# Shaping a minibinder against a DUF4412 domain

The starting design was a helical minibinder of 87 residues, set against a DUF4412 domain-containing protein from Elioraea.

Target sequence: MRLAAALTVLALAAPAAAQEPPRIPTRDYAATYAMTGFRAEAPKTMRISFSAATRRQRIDMAEAGRDMSMIMELGGQRMWMLEHASRRAMELAPGAGPGGEMPAGSLEPDARLTRIGTDRVAGHACTVYRVVRQDQPPGTACVTGDGIMLRGEFEGGGRRGRMEATELSLAAQPRERFEVPADYRTMQMPAMPGQPPGRR

Starting binder sequence: SEEKEEIKKFLIASLSALANFVMATNGGQVPKSFFSKFSELLEKLIKVVDVDSPASKVLKKAISKLESADEDFDIEDILEEVFEELD

Here is the predicted structure of the unmutated complex.
């Protein structure tokens, strides 16, 4: 048996590399989340929709009895707040939204992940990670191979908040869900003054 | 006017929804990176409302509280105060 047989054995024993999930979801999805362990004023449910092709996110929630949506383009380029009862929209200037480069409900790029198991949430398989973030207690997240967080549990301010999917659709999301409907009255927010030096 | 009042209500609801969403994804705390973004948004609102209005005073108070806050303060109390004064 020659060197070729040893090389063949090594080629057949391809290592199962542990890989972190994508920090930005790699496919379209829509998910409804139950929100627990937060203050009473926080939304009890949220629906998150994502378009991988346009890198846009939509979040639907009820706020003070108002059905609200937020549409954002990743990278902080464009953001709209929508109120559906009045059919009004507010376009925010670049850089005004939360998070900037990352979609809402995603893991920050500098978070350290340790794989601790697997689970199923809303009928879908996900990998459970312990999540270490800067200046925060460790948390856990169950994330699909496509980078969709189906469960997040994080502690802060003496509370342990939990975000868990009750429903997940992997269907393609229509482009119009990430646009302000034509019958909405869109307003522009004035350009922001620059942030004072040294306050970032 | 009625339009100014509707715009004010819409801005309040939008800010409250945004803050609640950030808290929901961060274990009930507002991360420090959000404080500067949220303060910038409140400064934009000040430019939309009259400088001498009750709304302007509430927004300036909220900005001051956010800039002086640590991670343990309750953003929901600040938003509730803003919401009460602006409604």

The binder's first helix lay across the target's methionine-rich strands. Binder F10 rested among target residues including M68, M81 and M90, while binder F21 met M46, I59 and M70. The second helix leaned on target L92 and the loop around M189.

All structures here were computed, and every statement about binding comes from a predicted assessment of the interface rather than an experiment. Each variant carried mutations in the binder and was compared with the best design so far.

## 1. E3->N

With E3->N, predicted binding was essentially unchanged. The glutamate, near the start of the first helix, had formed a salt bridge with target R185, whereas the neutral asparagine found no lasting partner. This peripheral charge pair apparently contributed little. The starting design was retained.

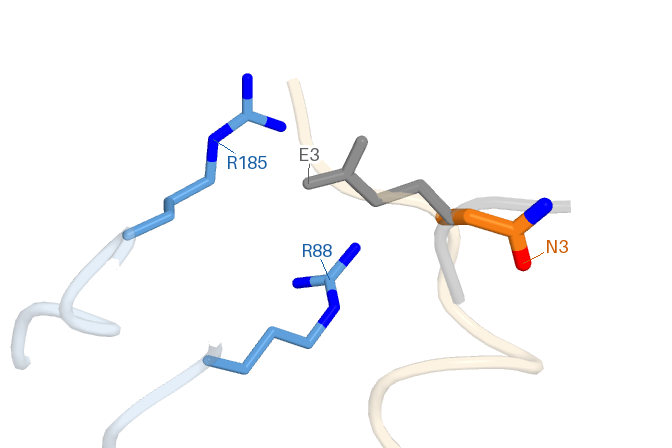
E3->N near target R88 and R185, with the old side chain in gray, the new one in orange and target residues in blue. In every panel, a dashed line is a polar contact in that particular model; the text counts only contacts that most of the models share.

## 2. S16->K

S16->K was predicted to strengthen binding greatly. Serine in the first helix had hydrogen-bonded to target E63. Lysine still lay against that glutamate but formed a salt bridge, plausibly a better match for its negative charge. The binder also shifted, bringing its L18 against target M79 and its E80 into a salt bridge with target R39, so the gain may have had several sources. This became the best design so far.

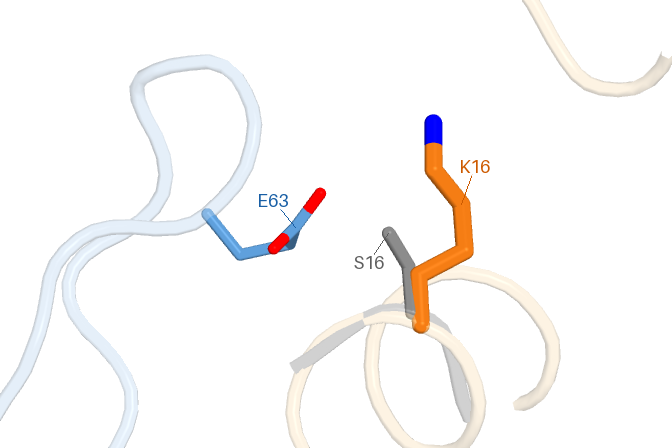
S16->K beside target E63.

## 3. L45->H / D74->E

The variant L45->H / D74->E ranked far worse. L45, in the second helix, had only grazed target M189, and loop residue D74 had no stable target contact. The variant could not be placed reliably on the target, so its contacts offered no explanation. A polar histidine may have disturbed the binder's own packing, but the two mutations could not be judged separately. Both were dropped.

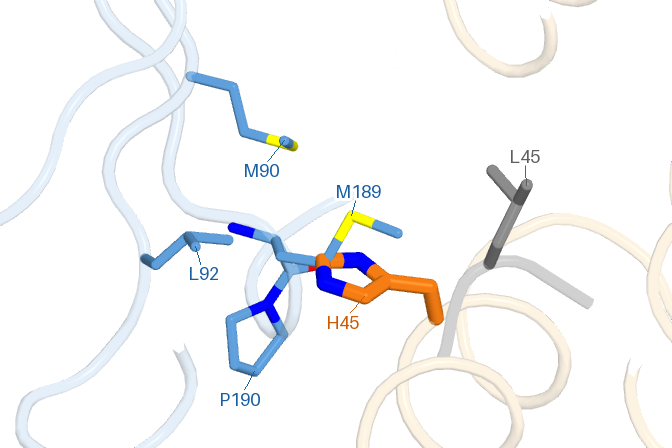
L45->H near target M90, L92, M189 and P190, with the variant overlaid on the earlier design's pose.

## 4. S14->F / A24->Y

Predicted binding was weaker with S14->F / A24->Y, both in the first helix. Serine had touched target M81, and phenylalanine reached M79 and L92 as well. Alanine had rested on target F38, and tyrosine added M35, A42, P43 and M46, with a hydrogen bond to the P43 backbone.

Meanwhile, binder F21 lost target M70. One or both rings may have propped the helix away from the surface, a reminder that extra contacts need not mean a better fit. Neither mutation was kept.

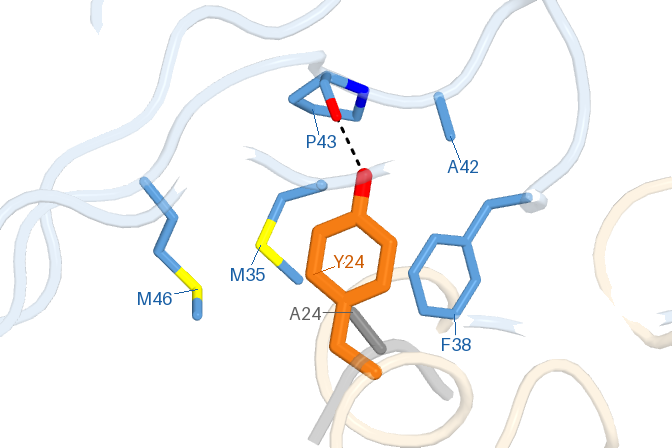
A24->Y among target M35, F38, A42, P43 and M46.

## 5. A17->V / F73->K

Together, A17->V / F73->K ranked better. Alanine in the first helix had lain against target E63, while valine packed on M61, M68 and M81. A modestly larger hydrophobic group suits such flexible, nonpolar neighbors. Binder N20 also gained target M61 as F21 lost it, and binder K9 approached the like-charged target R66.

Loop position 73 made no persistent target contact before or after. Valine therefore offered the more visible explanation, although it was never tested alone. Both mutations were carried forward.

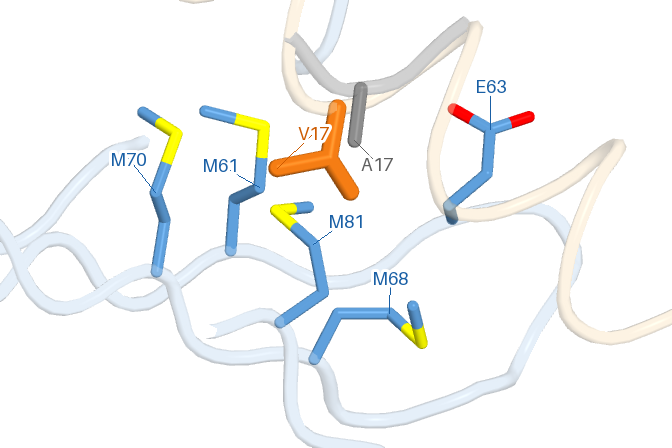
A17->V with target M61, E63, M68, M70 and M81.

## 6. E40->Q

E40->Q was predicted to weaken binding sharply. This second-helix glutamate had packed on target L92 and A93 and hydrogen-bonded to the A93 backbone. Glutamine touched P193 instead, and the binder moved, separating its L11 from target M187 and its N20 from target M61. A carboxylate accepts hydrogen bonds more strongly than an amide, so the glutamate may have helped hold the pose. It stayed.

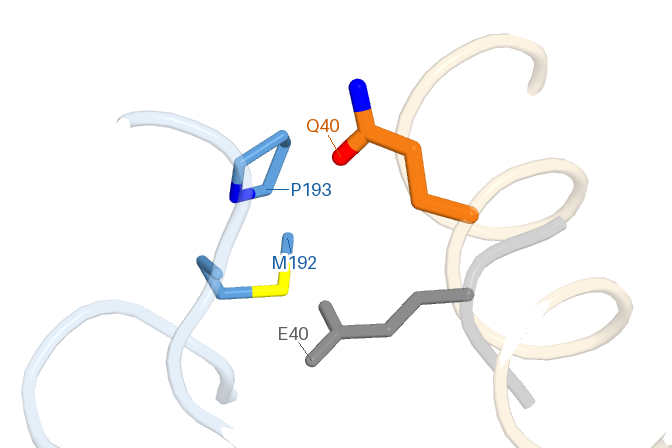
E40->Q near target M192 and P193, with the earlier binder overlaid on the variant's pose.

## 7. A24->L

Predicted binding became much weaker with A24->L. Near the end of the first helix, alanine had lightly brushed target M35, F38, M46 and M163. Leucine packed on M35, F38 and P43, but the pose changed and binder N20 lost target M61. As with the earlier tyrosine, a larger side chain may have been hard to accommodate without disturbing the helix. Alanine was retained.

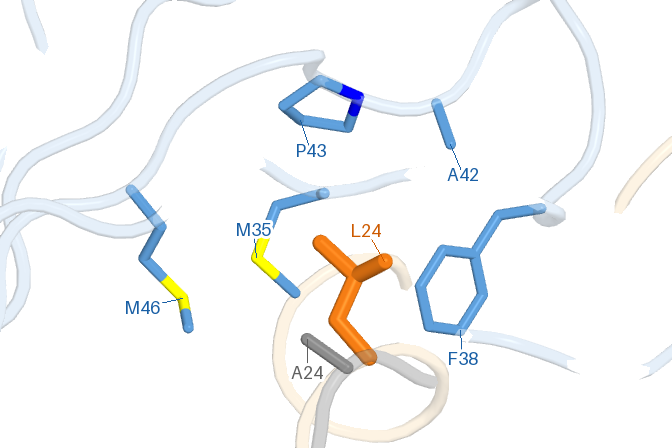
A24->L among target M35, F38, A42, P43 and M46.

## 8. M23->I

M23->I ranked worse. The first-helix methionine had made only glancing contact with target F38, and isoleucine packed against it more fully. Binder L18 gained target P98, but N20 lost target M61, and binder F34 left target M72 and M79. The stiffer, branched side chain may have gained its local contact at the expense of the wider fit. It was not adopted.

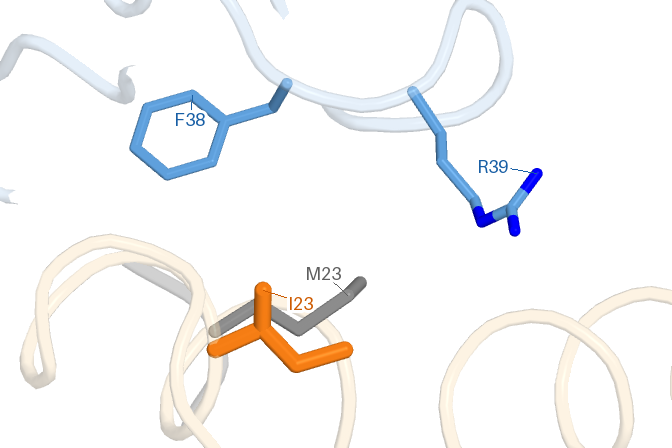
M23->I beside target F38 and R39.

## 9. L11->W

With L11->W, predicted binding was weaker. Leucine in the first helix had packed on target M90 and M187, whereas tryptophan met M90 and M189. The binder repositioned, and its F21 and F34 both lost target M72. Tryptophan suits methionine chemically, so its bulk seemed the likelier problem. Leucine remained.

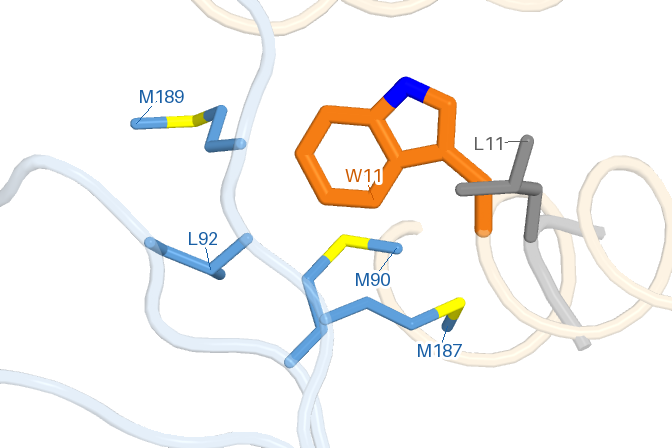
L11->W with target M90, L92, M187 and M189.

## 10. G28->D / D74->L

The loop mutations G28->D / D74->L ranked far worse. Glycine had skimmed target R133 and Q136, while the new aspartate packed on G156 and hydrogen-bonded to the backbones of G156 and G157. At position 74, leucine firmed up a faint contact with target G157.

The second helix lost ground, as binder F34 left target M72 and M79, and binder K37 left target L92. Those losses may have outweighed the loop contacts, though neither mutation could be singled out. Both were discarded.

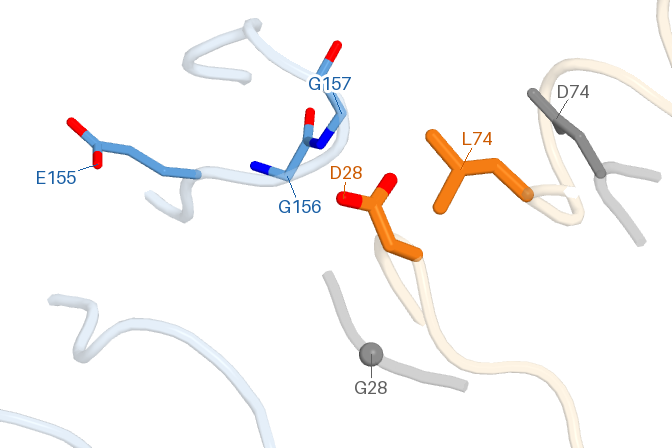
G28->D / D74->L near target E155, G156 and G157, with the earlier binder overlaid on the variant's pose.

## 11. S39->H

S39->H was predicted to strengthen binding. Neither side chain at this second-helix position held a steady contact with the target, so the effect was presumably indirect. Binder V17 gained target M70, binder A19 gained target F38, and binder N20 hydrogen-bonded to the F38 backbone. Contacts with target P43 and A104 were lost. How histidine caused this resettling was unclear, but the variant became the best design so far.

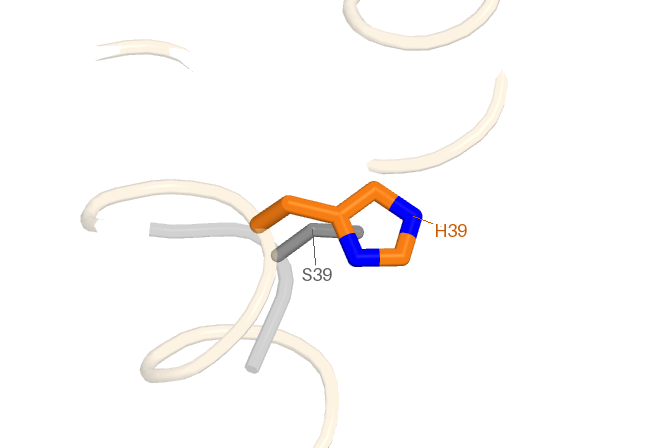
S39->H, with no target residue close enough to be drawn.

## 12. G28->E

G28->E ranked about the same. The loop glycine had made a backbone-to-backbone hydrogen bond with target G156, and glutamate packed against that residue instead. Binder E6 gained a salt bridge with target R88, while binder F10 lost target M68 and L82. The gains and losses appeared to balance, and glycine was kept.

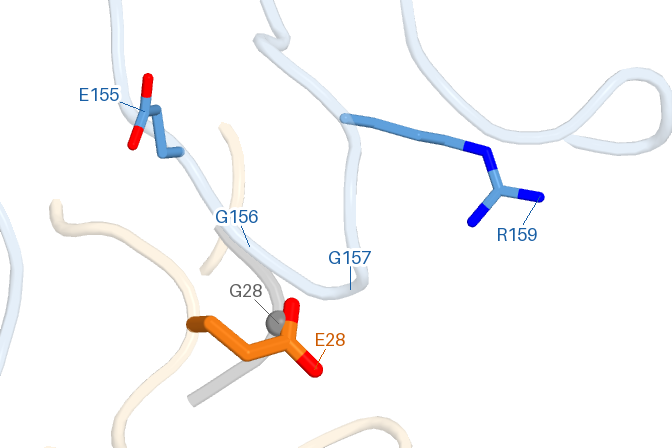
G28->E beside target E155, G156, G157 and R159.

## 13. G28->E / K44->F

Combining G28->E / K44->F made predicted binding weaker. Glutamate again replaced the backbone hydrogen bond to target G156 with packing. In the second helix, lysine had lain on target M90 and M189, and phenylalanine added M187 and P190. However, binder V17, A19 and N20 lost the contacts gained with S39->H.

Because G28->E alone had been neutral in the same design, the decline pointed to K44->F, at least in this pairing. A rigid ring may have fitted less easily than lysine's flexible chain. The pair was set aside.

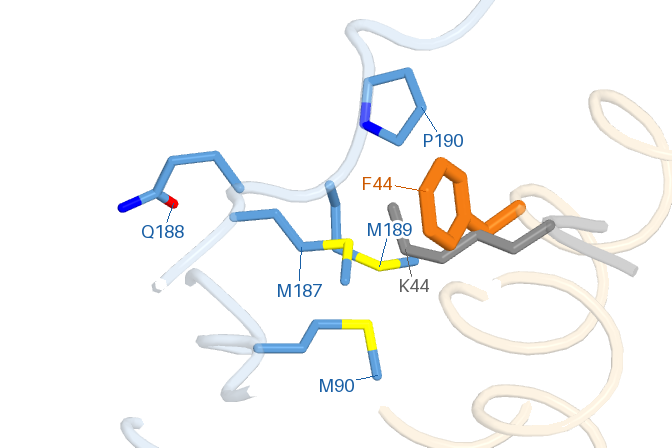
K44->F with target M90, M187, Q188, M189 and P190.

## 14. F21->Y

F21->Y left predicted binding about level. Phenylalanine in the first helix had packed on target M46, I59, M70 and M72. Tyrosine lost M46, kept the others and hydrogen-bonded to target Q57, while binder L18 gained target M79. The new bond may only have repaid the cost of bringing a hydroxyl into a largely nonpolar site. Phenylalanine stayed.

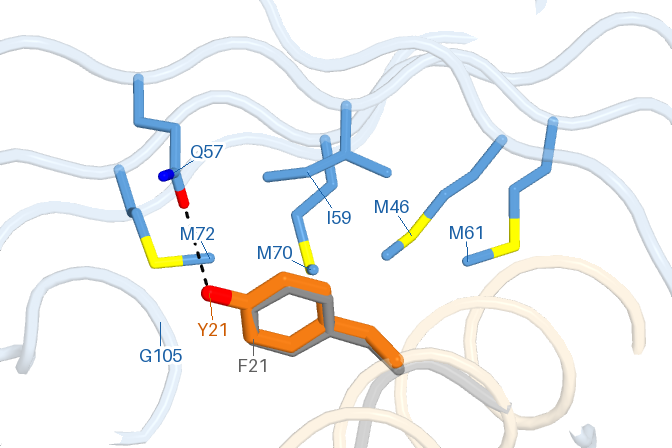
F21->Y among target M46, Q57, I59, M61, M70 and M72.

## 15. S33->Y / L41->W

The second-helix pair S33->Y / L41->W was predicted to weaken binding. Serine had brushed the target loop from G99 to P103, and tyrosine made similarly faint contacts around Q77, M79 and G100. Leucine had packed on target L92, and tryptophan extended to M79 and M81. Binder F10, however, lost target M68 and L82. Added bulk may have unsettled the first helix, but the two mutations' effects were not separated. Neither was carried forward.

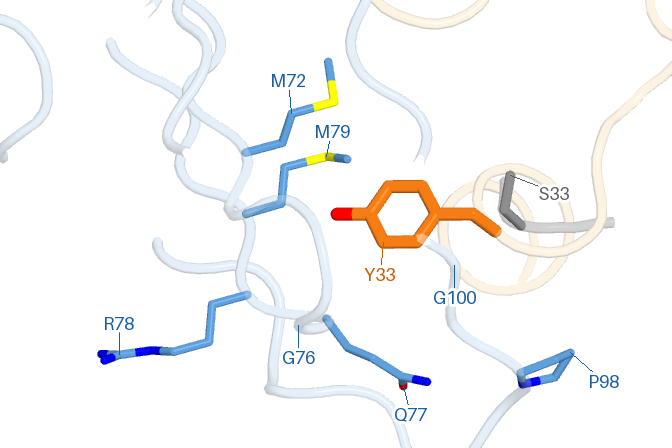
S33->Y near target M72, Q77, M79, P98 and G100.

## What this target wants from a binder

The best design overall carried S16->K, A17->V, S39->H and F73->K. It ranked far better than the start, and its interface was predicted with confidence.

Final binder sequence: SEEKEEIKKFLIASLKVLANFVMATNGGQVPKSFFSKFHELLEKLIKVVDVDSPASKVLKKAISKLESADEDKDIEDILEEVFEELD

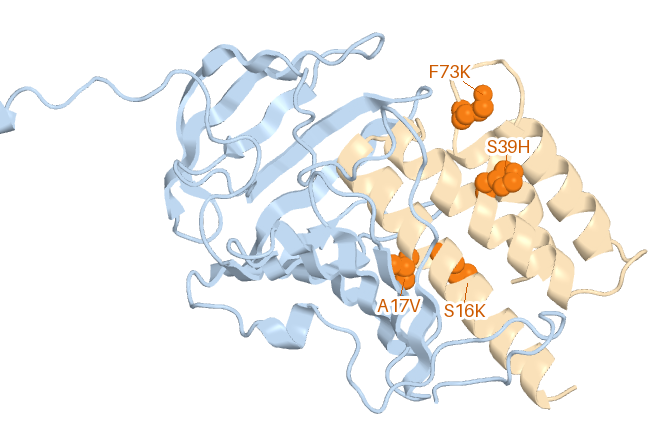
The final complex, with the target in pale blue, the binder in pale orange and side chains that differ from the start as orange spheres.

The predictions favored a hydrophobic first helix fitted closely to the target's methionines. Binder F10 and F21 provided aromatic anchors, with tyrosine tolerated at 21, while medium-sized L11 and V17 filled in beside them. Flexible M23 and small A24 suited the end near target M35 and F38, and the binder's fourth helix also covered F38 through I75, L79 and F83.

Among polar positions, the predictions favored lysine at binder 16 facing target E63, although the final model showed packing there rather than a steady salt bridge. Binder N20 hydrogen-bonded to target E63 and the F38 backbone. On the second helix, glutamate at 40 was preferred against the target A93 backbone, as was lysine over phenylalanine at 44. Histidine at 39 helped without steady target contact.

The predictions argued against neutralizing binder E40, branching position 23 or enlarging positions 11 and 24. Paired mutations that added rings at 14, 33 and 41 also ranked worse, as did both pairs that altered D74. Throughout, a new local contact was best judged by how the rest of the interface fared.